# Recognition of ThiS by an antibody Fv

An arginine on a short helix stood out in the site that this antibody Fv covered on ThiS, a thiamine biosynthesis protein from Cytophagales. Both antibody chains met this arginine in the starting model, and around it lay prolines, polar loops and a hydrophobic patch of strands.

Target sequence: MTVFVNDTPHEAPGPAPTLAAALSPLHLDGQRGIAVAVNDTVVPRPDWPTHTLQRQDRILIIRATQGG

Starting Fv: VH: QVQLQESGPGLVKPSQTLSLTCSFSGFSLSNPYVGVGWIRQPSGKGLEWLAHISSSGYTAYNPSLKSRLTISKDTSKNQVSLKITSVTAADTAVYFCAREDLFLEALDSWGQGTLVTVSS VL: DIQMTQSTSSLSASVGDRVTITCRASQSINNNLNWYQQKPGKAVKLLIYWASSLHSGVPSRFSGSGSGTDYTLTISSLQQEDFATYFCQQNYGGPLTFGQGTKLEIK

Predicted complex (target, then binder):
């Protein structure tokens, strides 16, 4: 299933992937100061394992400004 | 300054619907990186998370209570509401609302709580 | 659901003592752990987020540490105003869950 991560095509595993499954290759688990939005709606980290993606969903990874 | 205040009925009879309102100031639900959550504490017991609503309208519920809970917001009034249907004595608790900062991933400002008693 | 366990329900200490409060998760939560302070008649306060980050306005005598399943809150020099109940809370997965609380009593 194709979804978009920061406007880049990304293949999510299986016919009904969760947000957690799609984000796993990016190793965001253990990173602080991020928010993840699906189609402009922020999905909190506890809900990533249960949020089901649809084909062509737009995932945006947003980092808090840390200076720099 | 961020402030939140809960209001509720104080006393509710079993089987009725409990309605709670969180009124807040010092932030807005037009900010996409905040939300408001509800937490309760039965007397002498720990804290139990109930529900969350974000600025975009994203909602999440405690699965053990999900069929009885409805959370909603009114952004222009700076209010979030929680309804709990079919209450029993087990729903007697102090109810808190709190702001969630979605970057800190924490409940960073809380109201003082409001006691709700379910009594026949 | 991820269960959070605070094995000590009540702890007594004197002003100036170093106090450590522990919290164990039923699975690894990868530092997605917060600490809160509850005092009678007052709003709950966030102390520590992301296991070890000090929230704005919290005195530096508070610190958090740990990893995996085991986390601690430390008060390096206990003050009179630190008499309170302390809760850990995970936001790693599922419903947010809290430890049962540790009541800190000052001798």
């Amino acid at each position: 299933m194709t979804v978009f991560v920061n406007d880049t095509p990304h293949e999510a595993p299986g016919p009904a992937p969760t947000l957690a499954a799609a984000l796993s290759p990016l190793h965001l688990d253990g990173q602080r100061g991020i928010a993840v939005a699906v189609n402009d709606t922020v999905v909190p980290r506890p809900d990533w394992p249960t949020h089901t993606l649809q084909r062509q969903d737009r995932i945006l990874i947003i980092r808090a400004t840390q200076g720099g | 300054q961020v402030q939140l205040q809960e209001s509720g009925p104080g006393l509710v009879k079993p089987s009725q619907t409990l309605s709670l309102t969180c009124s807040f100031s010092g932030f807005s639900l037009s900010n996409p990186y905040v939300g408001v959550g509800w937490i309760r504490q039965p007397s002498g017991k720990g804290l139990e998370w109930l529900a969350h609503i974000s600025s975009s309208g994203y909602t999440a519920y405690n699965p053990s209570l999900k069929s009885r809970l409805t959370i909603s917001k009114d952004t222009s009034k700076n209010q979030v509401s929680l309804k709990i249907t079919s209450v029993t004595a087990a729903d007697t608790a102090v109810y808190f609302c709190a702001r969630e900062d979605l970057f800190l991933e924490a409940l960073d400002s809380w109201g003082q709580g409001t006691l709700v008693t379910v009594s026949s | 659901d991820i269960q959070m366990t605070q094995s000590t329900s009540s702890l007594s200490a004197s002003v100036g003592d170093r106090v450590t409060i522990t919290c164990r998760a039923s699975q690894s939560i990868n530092n997605n752990l917060n600490w809160y302070q509850q005092k009678p008649g007052k709003a709950v306060k966030l102390l520590i987020y992301w296991a070890s980050s000090l929230h704005s306005g919290v005195p530096s005598r508070f610190s958090g540490s740990g990893s995996g399943t085991d986390y601690t809150l430390t008060i390096s020099s206990l003050q009179q105003e630190d008499f309170a109940t302390y809760f850990c809370q995970q936001n790693y997965g599922g419903p947010l869950t809290f430890g049962q609380g540790t009541k800190l009593e000052i001798k």

All structures here were computed, and every change in binding was a prediction rather than a measurement. Residues are numbered sequentially along each chain, not by an antibody scheme.

The arginine, target R45, formed a salt bridge with heavy-chain E105, made a hydrogen bond with light-chain N32 and lay against light-chain W50. The heavy chain also covered the strands and the loop leading into the helix. Each step made one substitution in the template, meaning the best design up to that point.

## The strand patch and the helix edge

Step 1, heavy-chain F103H in CDR-H3, was predicted to be very harmful. The phenylalanine had rested on target I34, A35, I62 and A64, whereas the histidine variant could not be placed on ThiS with confidence. A smaller, polar ring was probably a poor partner for these aliphatic side chains, which offer its nitrogens no hydrogen bonds. The starting design remained the template.

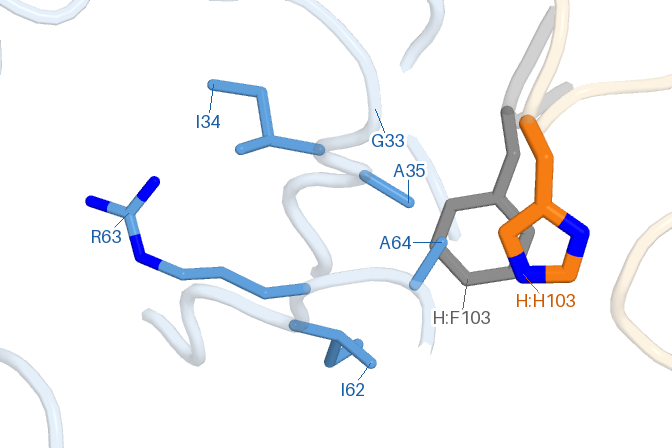
Heavy-chain F103H is overlaid on the earlier design's pose, with the old side chain in gray, the new one in orange and target G33, I34, A35, I62, R63 and A64 in blue. Throughout, dashed lines are the polar contacts of just the one model drawn; only those that persist from model to model count as bonds in the text.

Step 2, light-chain G93N in CDR-L3, was expected to enhance affinity. The glycine had only grazed target P46, and the asparagine brushed both P46 and P49. The added side chain may have covered a little more of this proline surface, although such light contacts did not fully explain the gain. The variant became the template.

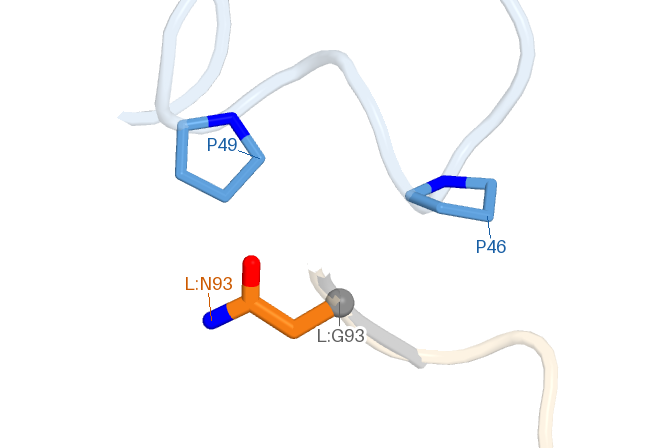
Light-chain G93N is shown beside target P46 and P49.

## The loop before the helix and its flanks

In step 3, heavy-chain Y33N in CDR-H1 was computed to be strongly unfavorable. The tyrosine had lain across target V42 and I62, spanning the loop and the strand patch. With asparagine no reliable complex emerged, perhaps because a short amide could not replace a broad ring against these hydrophobic residues. The tyrosine stayed.

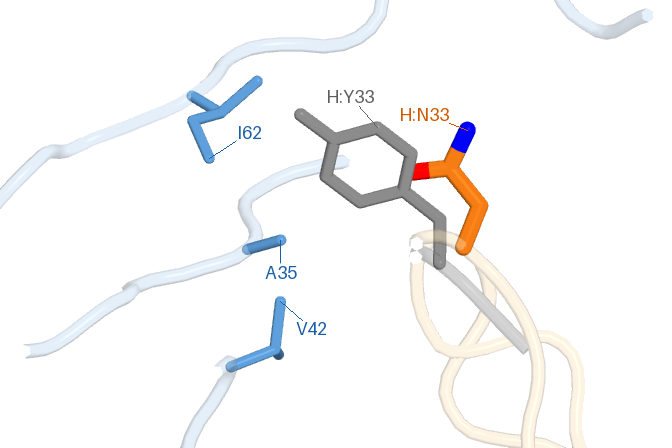
Heavy-chain Y33N is superimposed on the earlier pose, with target A35, V42 and I62.

Heavy-chain S56V, in CDR-H2, came at step 4 and was expected to reduce affinity sharply. The serine had sat against target T41, and the valine variant had no dependable binding geometry. Valine adds a branch close to the backbone and removes a hydroxyl, so either crowding or the loss of a polar group could have been responsible. The template kept its serine.

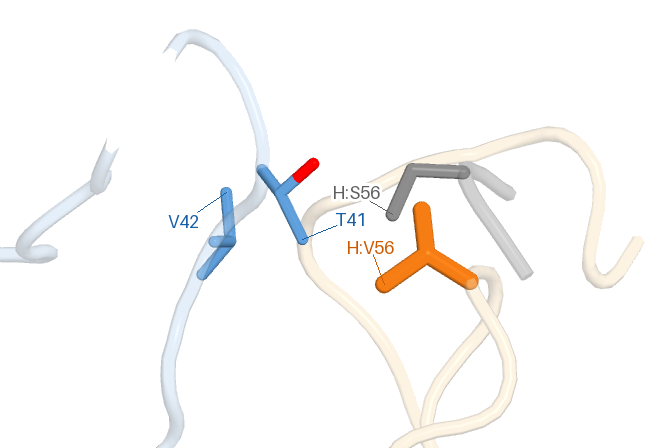
Heavy-chain S56V appears next to target T41 and V42.

Step 5 made heavy-chain Y58V, also in CDR-H2, and was predicted to be very harmful. The tyrosine had stretched along target T41, V43, P44 and D47 and formed a hydrogen bond with D47. The variant's position on the target was uncertain. Valine presumably had neither the reach to cover this stretch nor a polar tip to engage its far end, and it was not retained.

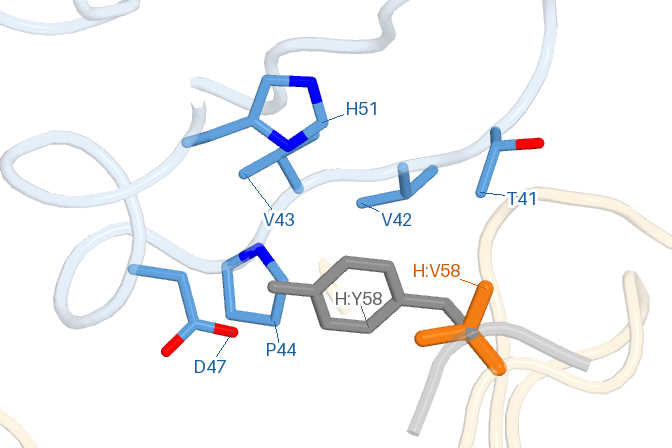
Heavy-chain Y58V is shown with target T41, V42, V43, P44, D47 and H51.

At step 6, heavy-chain Y33V was computed to be unfavorable. Where the tyrosine had met target V42 and I62, valine made no persistent contact with ThiS. The penalty was milder than with asparagine, but hydrophobic character alone seemed insufficient if the side chain could not reach the patch. The template was unchanged.

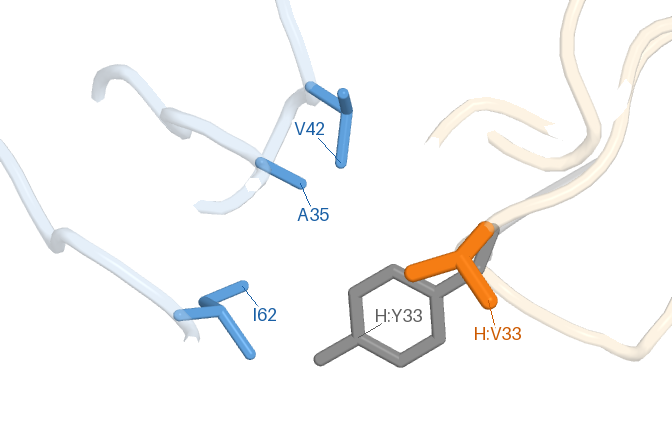
Heavy-chain Y33V is drawn with target A35, V42 and I62.

Light-chain G94F in CDR-L3, the substitution of step 7, was expected to reduce affinity greatly. The glycine had formed a backbone-to-backbone hydrogen bond with target P46, and the phenylalanine variant yielded no trustworthy arrangement. Such a bond brings the main chains close together, which may have left no room for a ring. Glycine was kept.

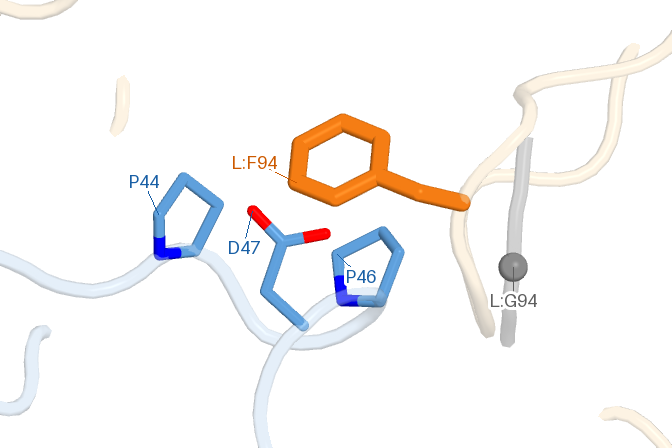
Light-chain G94F is laid over the earlier pose, near target P44, P46 and D47.

Step 8, heavy-chain Y33D, was predicted to be very harmful. The ring that had covered target V42 and I62 gave way to a short carboxylate, and the complex could no longer be modelled with confidence. Beyond losing reach, the aspartate would probably have had to shed water beside a nonpolar surface without compensation. It was set aside.

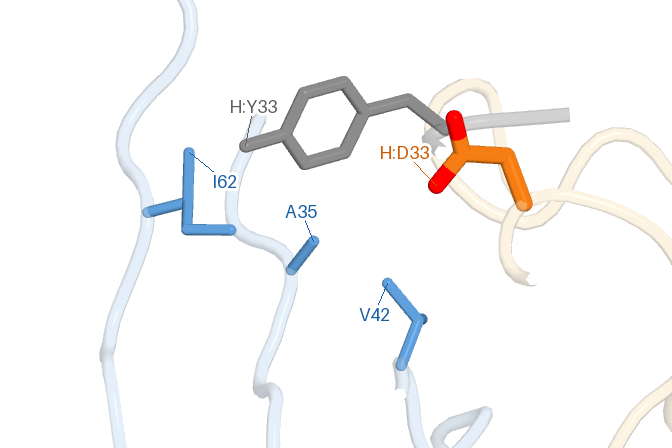
Heavy-chain Y33D is shown alongside target A35, V42 and I62.

In step 9, light-chain G94E was computed to be strongly unfavorable. With no well-defined complex, the main-chain hydrogen bond to target P46 could not be confirmed. A flexible acid had now fared as poorly as an aromatic ring, suggesting that the position depended on glycine's small size or its unusual backbone freedom. The template again kept glycine.

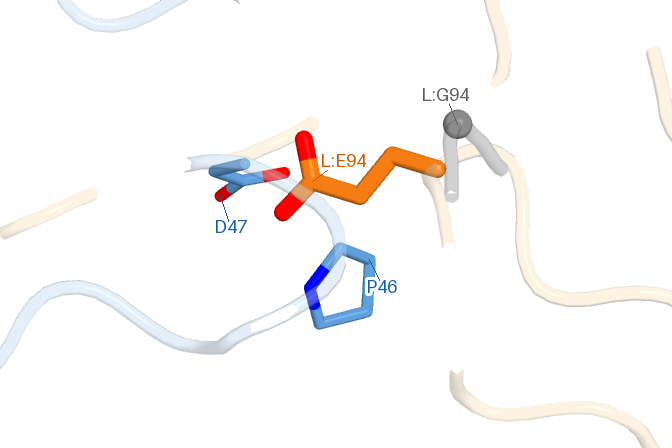
Light-chain G94E is overlaid on the earlier pose, with target P46 and D47.

Heavy-chain Y58F followed at step 10 and was expected to reduce affinity sharply. Phenylalanine preserved the ring that had run along target T41, V43, P44 and D47 but lacked the hydroxyl, the likely donor in the hydrogen bond to D47. The variant could not be reliably positioned. Together with the valine result, this suggested that the polar tip mattered and that a nonpolar side chain was not enough. Tyrosine remained.

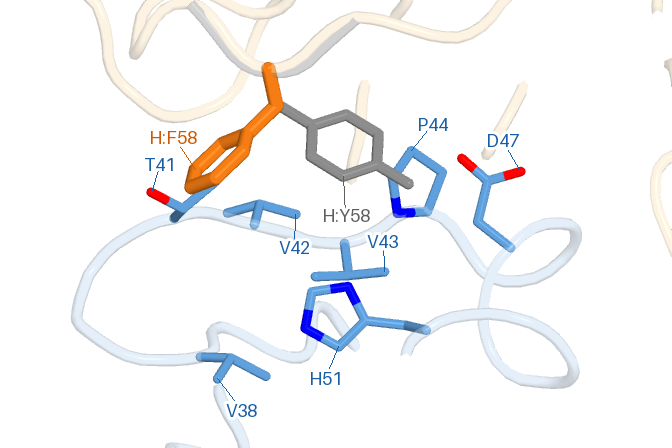
Heavy-chain Y58F is superimposed on the earlier pose, among target V38, T41, V42, V43, P44, D47 and H51.

## The arginines and their surroundings

Step 11, light-chain Y49W in the framework, was predicted to be harmless, with no clear benefit. The tyrosine had only skimmed target R32, whereas the larger tryptophan settled against it. Closer contact at this peripheral position thus left the design about where it had been, and the substitution was not carried forward.

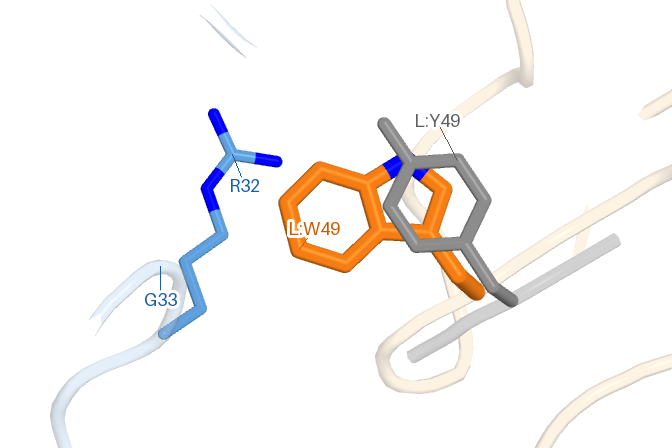
Light-chain Y49W is shown beside target R32 and G33.

Step 12, light-chain N32F in CDR-L1, was predicted to be helpful. The asparagine's hydrogen bond to target R45 was replaced by a ring lying against target G30, R32 and R45. Despite its charge, arginine offers an aromatic ring both a flat guanidinium group and an aliphatic stem, which may explain the gain.

Nearby contacts also shifted. Light-chain W50 left target Q31 and R45 and met G33, while light-chain S53 lost its hydrogen bond to target R32. The variant became the template, carrying light-chain N32F/G93N.

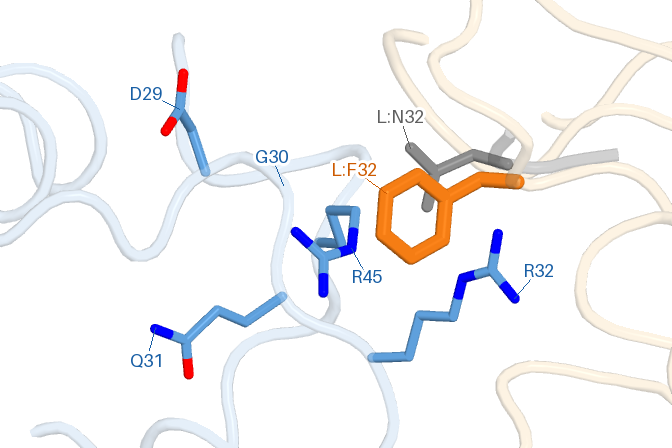
Light-chain N32F is drawn with target D29, G30, Q31, R32 and R45.

At step 13, heavy-chain Y33W was computed to be strongly unfavorable. The tyrosine had still rested on target V42 and I62, but tryptophan gave no convincing bound structure. The indole may have been too bulky or wrongly shaped for the space. Since the smaller replacements had also lost ground, the position appeared to call for tyrosine's particular dimensions, and the template retained it.

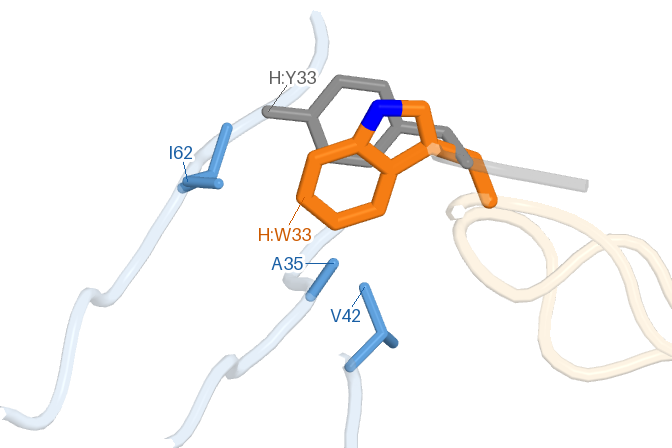
Heavy-chain Y33W appears with target A35, V42 and I62.

Light-chain F32H, in step 14, was expected to reduce affinity. Histidine stayed against target R45 and formed a hydrogen bond to the backbone of target D29, but gave up phenylalanine's contacts with target G30 and R32. As in the comparison with asparagine, broad nonpolar coverage seemed to be worth more here than a hydrogen bond.

Across the interface, heavy-chain Y33 gained contact with target A35, and heavy-chain H52 met target P44 and replaced heavy-chain Y58 as the hydrogen-bond partner of target D47. The template kept phenylalanine.

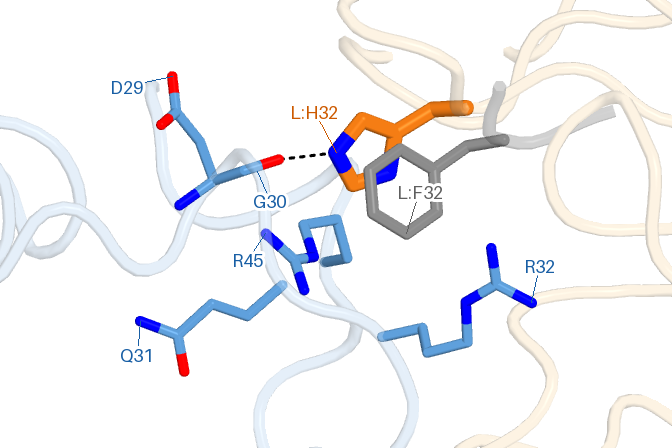
Light-chain F32H is shown among target D29, G30, Q31, R32 and R45.

Step 15 introduced light-chain Y92R in CDR-L3 and was predicted to be very harmful. The tyrosine had made only glancing contact with target D29, R45 and P46, while the arginine formed a salt bridge with D29. Light-chain W50 lost contact with target G33, and the heavy-chain shifts of step 14 recurred.

The new salt bridge did not make for a better design. A positive charge close to target R45 may have been costly, or the tyrosine may have supported the surrounding loops, but the contacts left the cause open. The substitution was dropped.

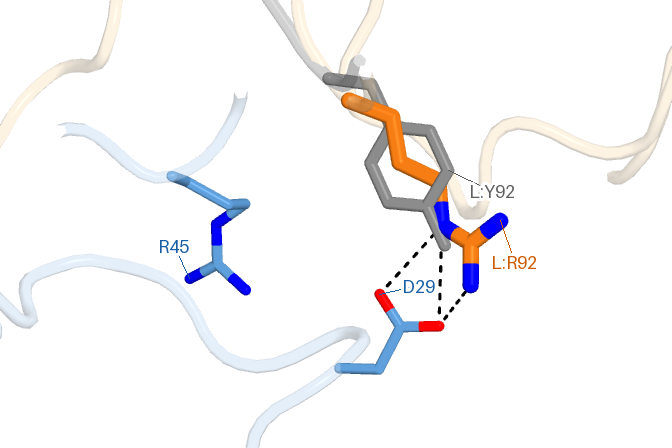
Light-chain Y92R is drawn with target D29 and R45.

In step 16, heavy-chain E105D in CDR-H3 was computed to be favorable. Like the glutamate, the aspartate lay against target R45 and formed a salt bridge with it. Being shorter by a methylene, it may have held that pairing with less loss of side-chain freedom, although the contacts themselves did not distinguish the two acids.

Heavy-chain Y33 again reached target A35, and heavy-chain H52 met target P44 and took over the hydrogen bond to target D47 from heavy-chain Y58. These shifts had also accompanied the losses in steps 14 and 15, so they could not explain the gain by themselves. The aspartate was carried forward.

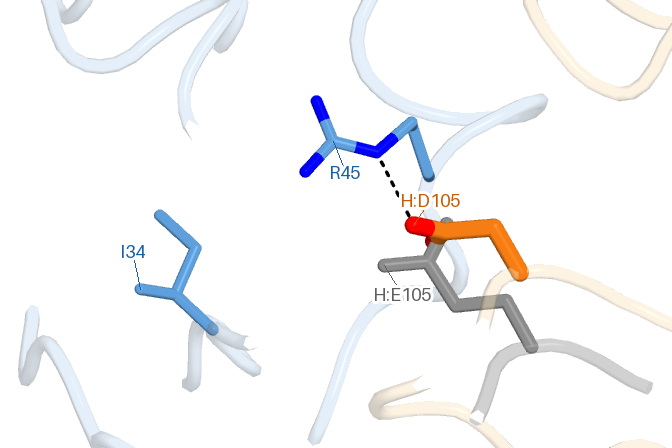
Heavy-chain E105D is shown beside target I34 and R45.

## The interface as a whole

The best design of the series combined heavy-chain E105D with light-chain N32F/G93N. It was predicted to bind far better than the starting Fv, and its interface was modelled with confidence.

Final Fv: VH: QVQLQESGPGLVKPSQTLSLTCSFSGFSLSNPYVGVGWIRQPSGKGLEWLAHISSSGYTAYNPSLKSRLTISKDTSKNQVSLKITSVTAADTAVYFCAREDLFLDALDSWGQGTLVTVSS VL: DIQMTQSTSSLSASVGDRVTITCRASQSINNFLNWYQQKPGKAVKLLIYWASSLHSGVPSRFSGSGSGTDYTLTISSLQQEDFATYFCQQNYNGPLTFGQGTKLEIK

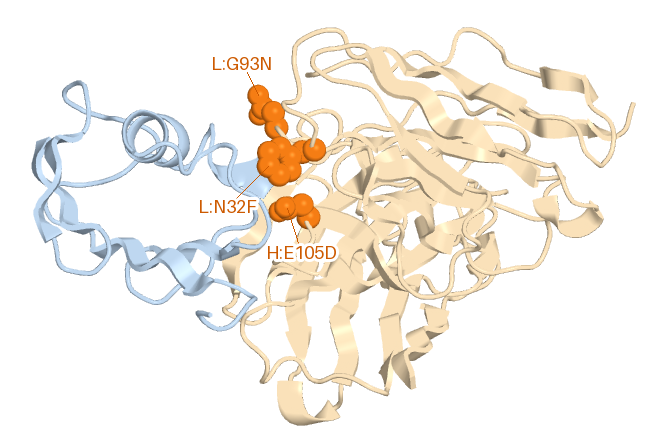
The whole final complex is shown with ThiS in pale blue, the Fv in pale orange and the side chains that differ from the start as orange spheres.

Around target R45, the predictions favored a short acid and a nonpolar aromatic ring: aspartate over glutamate at heavy-chain position 105, and phenylalanine over asparagine or histidine at light-chain position 32. On the hydrophobic strands they favored heavy-chain F103 and Y33, the latter preferred to smaller and larger residues alike.

Along the target loop, they favored a small serine at heavy-chain position 56 and a tyrosine, complete with hydroxyl, at heavy-chain position 58. In the final model these formed hydrogen bonds with the backbone of target V42 and with target H51, respectively. Near the target's prolines, the preferred light-chain residues were Y92, N93 against target P49, and G94 with its backbone bond to target P46.

The changes to avoid, on these predictions, were polar or short replacements for the rings on the hydrophobic patch, tryptophan at heavy-chain position 33, nonpolar replacements for heavy-chain S56 or Y58, a bulky side chain at light-chain position 94, and arginine at light-chain position 92, even though it offered a salt bridge.